Fitting a minibinder to the Prs ADP-ribosylating toxin

A surface that mixes charged side chains, exposed backbone and small nonpolar patches poses a chemical problem: a binder must cover the nonpolar parts while giving polar groups partners in place of the water they lose. The target here, the Prs ADP-ribosylating toxin from Sphingobium sp., presented such a surface to a 63-residue minibinder. All structures and changes in binding described here were computed, and none was measured.

Target sequence: MTTSFWRIATDARTYEADDLSGAGAKITGGRWNEVGVAIVYAASSRALACLETVVHLNSGGLPLNRYLVEIEVPDEVLASAEVATPGNLPVGWDAEPAGRVSISFGSQWAQSQRTALLLVPSVIVPEETNLLINPAHPDAKGIKARKVRKWLYDPRMIRKA

Starting binder: EKYFFPGMSEKEFYKLLRDWLKENDYDPKDSEYSFEELVNMFIEHGSGFDGSVNASEVDIDKL

Predicted starting complex, target first:
């Protein structure tokens, strides 16, 4: 039995949208990882995945090269996930721009390899959950991703300059 | 001073963007994607969830 998580991502010539290596996040860093630490980011719903990505779209054009990616997580792997909540996270996890608190928390989790998964609150909708996957953890091997369909943002979501 | 990804200098951002473009064989001036869209694709390959980079502020002439 599996539980699905969601990512909106792009194809490029050297990788596909359903890549689970965490290579992109390793290059750039993110809210929950410093440069050099591979993590895959996913959302608990398609709608949350949309919100997490549309907030970074600041062009006048409608992006057309996006895919909805389903990430299937075995229930036994999910049952072992570490859970971070607004109530148990250190103050500053939700800073904008991302600060040392969340970056260190996620990086230390990934480097420890204590779980394959970390559930974190969304900064955008703190009552809802994003999933972090450590691709280096042995239990991540059972996680599968696939492109479900092209993703079109509703034009009303994209701010005009 | 511009903010790119947290802790990343402007010089480092442009190096990574050039590397990504080269790895994927995208010519920023002659591609099926606009330059702004190529920058967005690069940003979203990273975390995609909390980037602070405004693609419209990336200067093609600095590549």
């Amino acid at each position: 039995m599996t539980t699905s998580f969601w990512r909106i991502a792009t194809d490029a010539r050297t990788y596909e949208a359903d890549d689970l290596s965490g290579a992109g996040a390793k290059i750039t860093g993110g809210r929950w990882n410093e440069v050099g630490v591979a993590i895959v980011y996913a959302a608990s719903s398609r709608a949350l995945a949309c919100l997490e990505t549309v907030v970074h779209l600041n062009s006048g054009g409608l992006p057309l090269n996006r895919y909805l990616v389903e990430i299937e997580v075995p229930d036994e792997v999910l049952a072992s996930a570490e859970v971070a909540t607004p109530g148990n996270l250190p103050v500053g996890w939700d800073a904008e721009p991302a600060g040392r608190v969340s970056i260190s928390f996620g990086s230390q989790w990934a480097q420890s390899q204590r779980t394959a998964l970390l559930l974190v609150p969304s900064v955008i909708v703190p009552e809802e959950t994003n999933l972090l996957i450590n691709p280096a953890h042995p239990d991540a091997k059972g996680i599968k991703a696939r492109k479900v369909r092209k993703w079109l943002y509703d034009p009303r979501m994209i701010r005009k300059a | 001073e511009k903010y790119f990804f947290p802790g990343m200098s402007e010089k480092e951002f442009y190096k990574l963007l050039r590397d990504w473009l080269k790895e994927n064989d995208y010519d920023p001036k002659d591609s099926e994607y606009s330059f702004e869209e190529l920058v967005n694709m690069f940003i979203e390959h990273g975390s995609g969830f909390d980037g602070s980079v405004n693609a419209s502020e990336v200067d093609i002439d600095k590549l």

Each trial made replacements in the running best, which at first was the starting binder.

1. The first trial combined Y26R, D50Y and A55L. Binder Tyr26 had rested on target Arg13, Asp50 had formed a salt bridge with target Arg31, and Ala55 had grazed target Asn58. The variant came out far behind in the prediction and was dropped. It could not be placed reliably, but removing a salt bridge and bringing two arginines together were plausible costs.

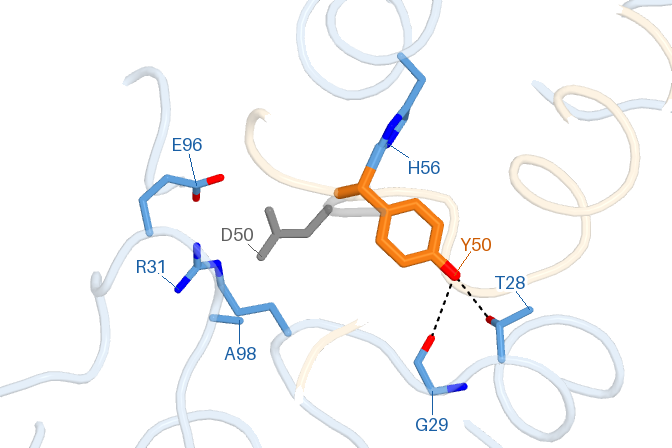
D50Y near target Arg31, His56 and Glu96, with the old side chain gray, the new one orange and target residues blue. Throughout, dashed lines are the polar contacts of just the one model drawn; the text follows the consensus of the predictions, so the two can differ.

2. Next came F5N, H45I and D50I. Binder Phe5 had lain against target Thr28, His45 against target Tyr15 and Gly24, and Asp50 against target Arg31. Predicted binding was about level, and the running best stood. Asn5 hydrogen-bonded to the backbone of target Thr28, Ile45 additionally reached target Ile27 and Thr28, and Ile50 met target Gly30 and Arg31. These contacts may have offset the lost salt bridge at position 50.

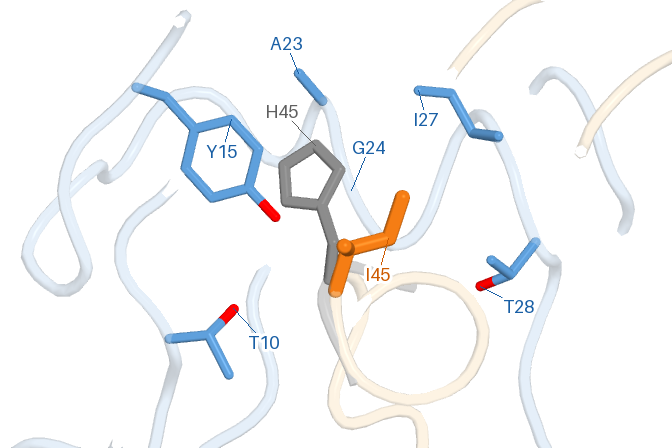
H45I with target Tyr15, Gly24, Ile27 and Thr28.

3. N24Q and Y33Q replaced an asparagine hydrogen-bonded to target Arg13 and Thr14 and a tyrosine resting on target Asn65. The prediction hardly moved, and neither replacement was kept. Gln24 preserved the hydrogen bonds and reached target Tyr15, whereas Gln33 made no lasting contact. Either amide apparently served at position 24.

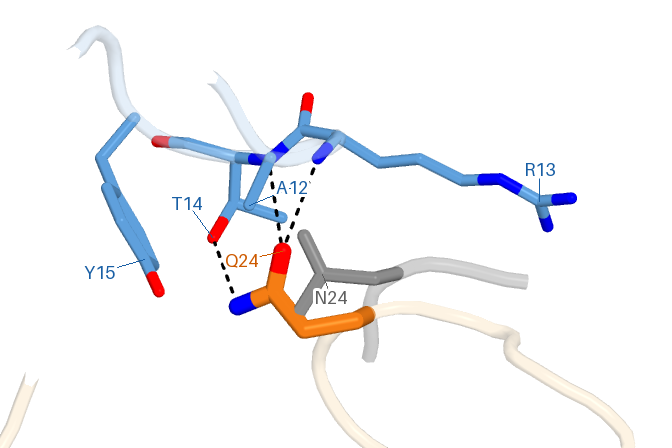
N24Q beside target Arg13, Thr14 and Tyr15.

4. F5Q and M8W altered two loop residues that had both covered target Thr28. This pair fell behind in the prediction and was discarded. With no dependable bound structure, the cause remained uncertain, although disturbed nonpolar packing was a possibility.

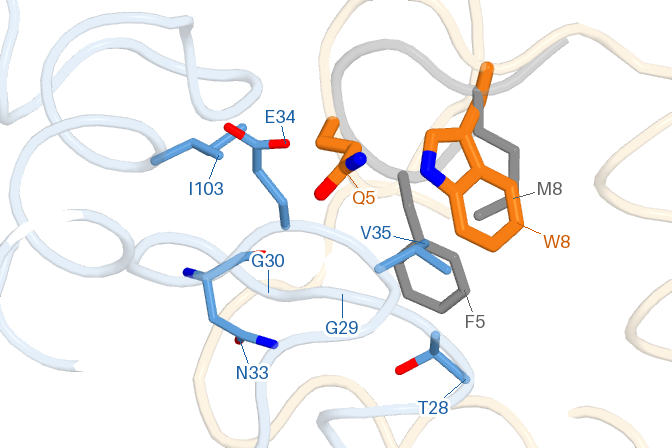
F5Q and M8W near target Thr28, Gly29 and Gly30, with the old binder laid onto the new pose.

5. N40Q, in the second helix, accompanied the loop replacements G51S and V53I. Asn40 had brushed target His56 and Arg66, Gly51 had brushed target His56, and Val53 had lacked a steady partner. The design came out ahead in the prediction and became the running best. Its new contacts were faint: Gln40 with target Leu57, Asn58 and Arg66, and both Ser51 and Ile53 with target His56. They did not explain the gain, although replacing glycine may have stiffened the loop.

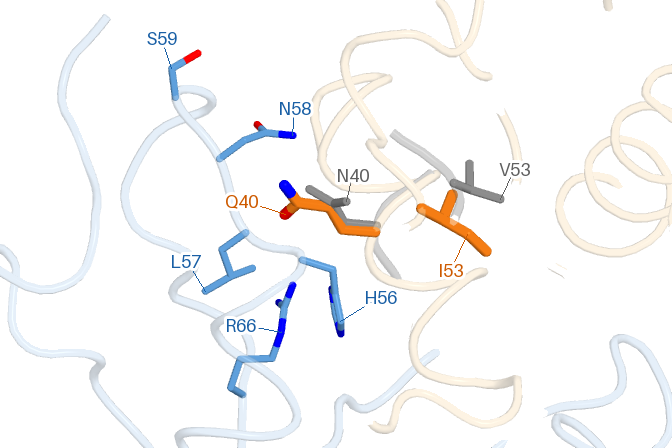
N40Q and V53I near target His56, Leu57, Asn58 and Arg66.

6. P6T, H45K and G48H were tried together. Pro6 had contacted target Ala98 and Ile103, His45 had met target Tyr15 and Gly24, and Gly48 had skimmed target Glu52, Thr53 and His56. The prediction put the variant far behind, and it was set aside. Thr6 traded target Ala98 for Gly29 and Gly30, Lys45 kept the histidine's partners, and His48 pressed against target Arg7, Ile8 and Tyr41. Bulk at position 48 may have distorted the loop, or lysine's charge may have suited this arginine-rich site poorly.

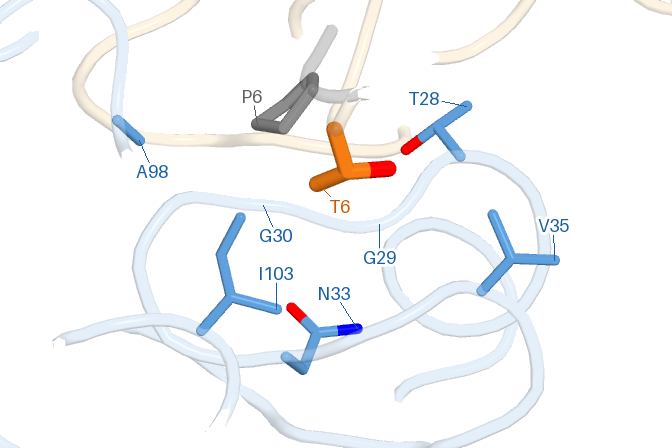
P6T among target Gly29, Gly30, Ala98 and Ile103.

7. This trial made W20M, G46E and F49V. Trp20 had hydrogen-bonded to target Tyr15, Gly46 had lain near target Gly24, Ala25 and Thr28, and Phe49 had nestled among target Tyr41, Ala42, Ala43, Glu52 and Asn130. The design landed far behind in the prediction and was not kept. No reliable binding mode emerged. Valine probably underfilled the phenylalanine's pocket, and glutamate may have been crowded, but the effects could not be separated.

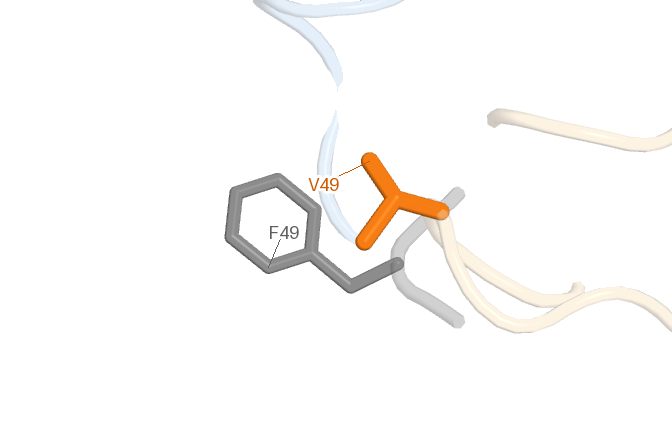
F49V, with the old binder laid onto the new pose.

8. E44W and S56T changed a glutamate that had touched target His56 and paired with target Arg66, and a serine that had grazed target Asn58. The predicted result was roughly a tie, leaving the running best in place. Trp44 spread across target Ile8, Thr10, Thr53, Arg66 and Tyr153, while Thr56 settled against target Asn58. Broader packing seemingly compensated for the salt bridge.

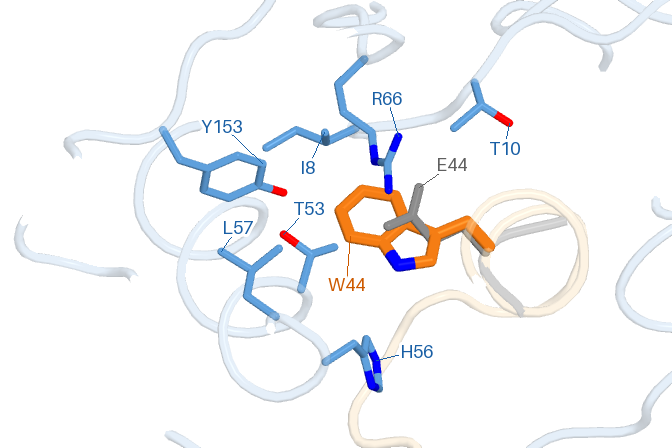
E44W with target Ile8, Thr10, Thr53, Arg66 and Tyr153.

9. F5Y added a hydroxyl to the ring on target Thr28, and Y26F removed one from a tyrosine that had lain on target Arg13 and hydrogen-bonded to its backbone. The variant came out behind in the prediction and was dropped. Tyr5 shifted to bond with the backbone of target Gly30 and Arg31, while Phe26 only brushed target Ala12. Binder Asp25 and Glu32 also lost interactions with target Arg13, suggesting that loosening this network was costly.

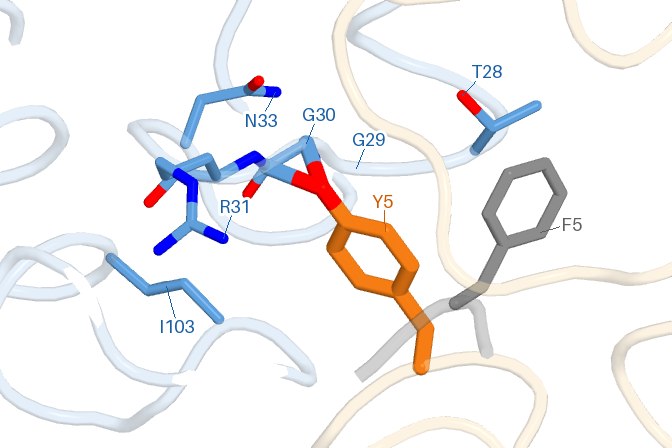
F5Y near target Thr28, Gly29, Gly30 and Arg31.

10. Q40D, E44D and H45Y all lay in the second helix. Gln40 had skimmed target Leu57, Asn58 and Arg66, Glu44 had paired with that arginine, and His45 had contacted target Tyr15 and Gly24. Coming out ahead in the prediction, this design became the running best. Both aspartates touched the target only lightly, whereas Tyr45 kept the histidine's partners and added target Ile27. The larger ring offered the likeliest explanation.

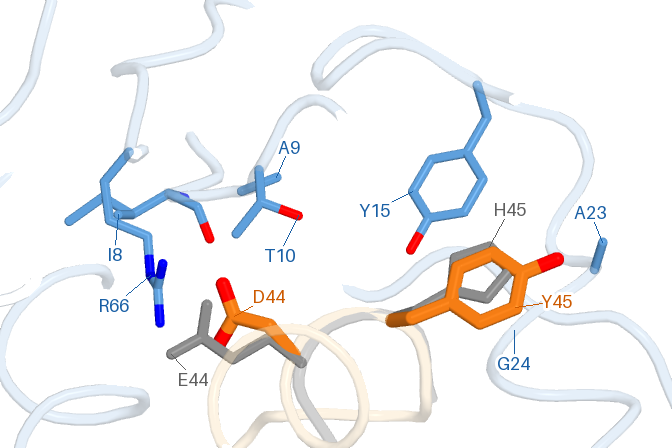
E44D and H45Y with target Thr10, Tyr15, Gly24 and Arg66.

11. F5Y returned alongside W20Y and A55P. Phe5 had covered target Thr28, Trp20 had hydrogen-bonded to target Tyr15, and Ala55 had grazed target His56 and Asn58. The combination finished behind in the prediction and was discarded. All three new residues retained those partners, so the contacts gave no clear reason. Both designs carrying Tyr5 had trailed, but neither isolated it.

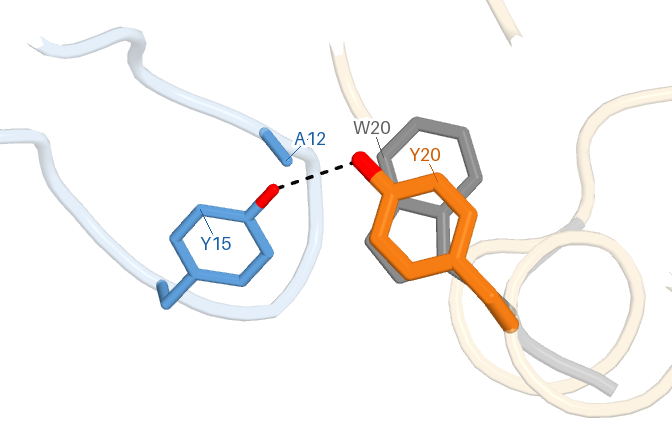
W20Y beside target Ala12 and Tyr15.

12. D40Q and D44E reverted the two aspartates, whose light contacts had included target His56 and Arg66. The prediction was essentially unchanged, so the aspartates stayed. Gln40 hydrogen-bonded to target Ser59, and Glu44 regained its salt bridge with target Arg66. Since only H45Y remained from trial 10, the tyrosine probably accounted for that earlier gain.

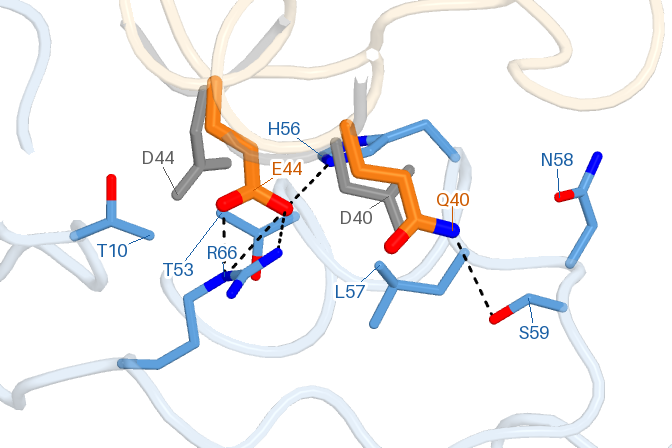
D44E and D40Q near target His56, Ser59 and Arg66.

13. E36Q was paired with D44E. Glu36 had brushed target Asn58 and Gly60, and Asp44 had loosely approached target Arg7 through Thr10, His56 and Arg66. The variant edged slightly ahead in the prediction and became the running best. Gln36 only grazed target Ser59, but Glu44 now formed a salt bridge with target Arg7 and hydrogen bonds with target Thr10. Its longer reach may have helped, although trial 12 suggested that any benefit depended on neighboring residues.

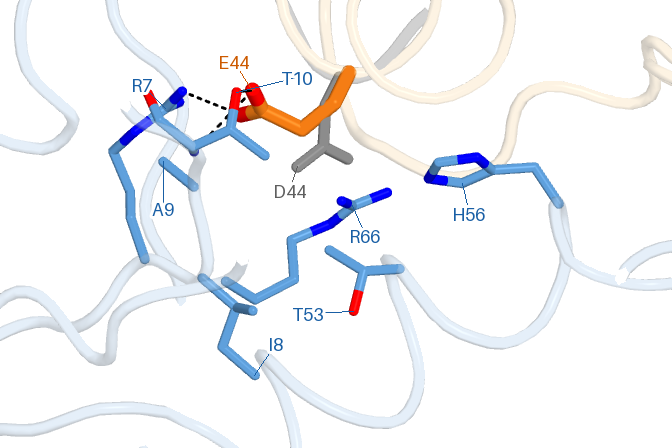
D44E with target Arg7, Ala9 and Thr10.

14. Y3F and Q36S replaced a loop tyrosine lying on target Pro97 and the glutamine near target Ser59. The design ran about even in the prediction and was not adopted. Phe3 kept the proline contact and Ser36 remained peripheral, suggesting that neither the tyrosine hydroxyl nor the glutamine amide was essential.

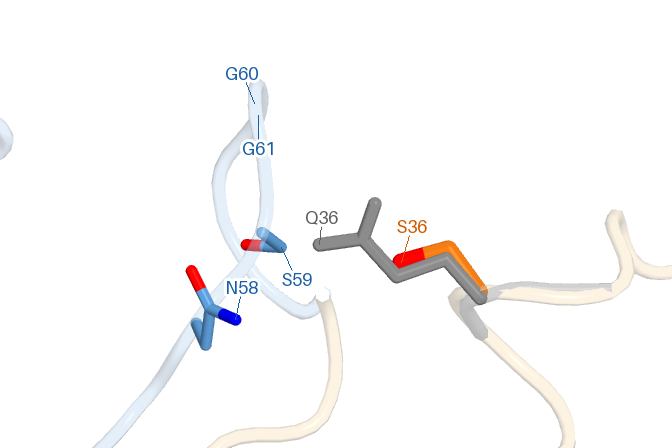
Q36S near target Asn58 and Ser59.

The overall best was the design from trial 13, which carried E36Q, N40D, H45Y, G51S and V53I, with Glu44 restored. It came out far ahead of the starting binder in the prediction, and its interface was modelled with moderate confidence.

Final binder: EKYFFPGMSEKEFYKLLRDWLKENDYDPKDSEYSFQELVDMFIEYGSGFDSSINASEVDIDKL

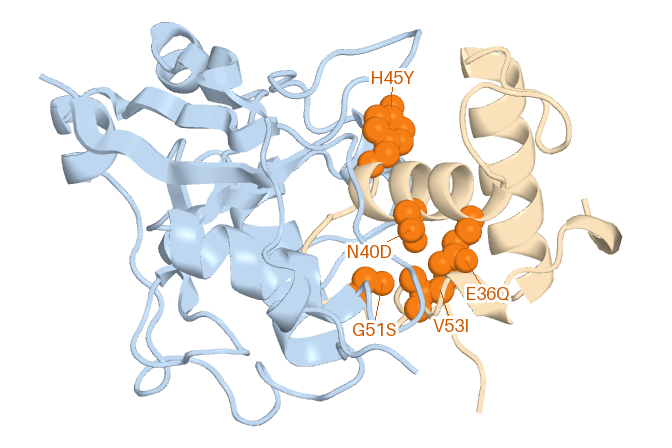
The final complex, with the target pale blue, the binder pale orange and side chains that differ from the start as orange spheres.

For this target, the predictions favored aromatic packing supported by polar contacts. The best-supported choice was tyrosine at binder position 45, against target Tyr15, Ala23, Gly24 and Ile27. The favored design also kept Phe49 in the pocket by target Tyr41, Trp20 bonded to target Tyr15, and nonpolar Phe5, Met8 and Phe42 over target Thr28. Around target Arg13, it placed an amide at position 24, acids at 25 and 32, and tyrosine at 26. Binder Glu44 and Asp50 paired with target arginines, although variants with nonpolar side chains there held level. Ser51 and Ile53, near target His56, arrived in a favored combination.

The predictions disfavored combinations that shrank binder Phe49, enlarged Gly46 or Gly48, added positive charge at 26 or 45, removed the Tyr26 hydroxyl, placed tyrosine at 5, or replaced Phe5 and Met8 together. Each of these cautions rested on grouped replacements, so none could be assigned to a single residue.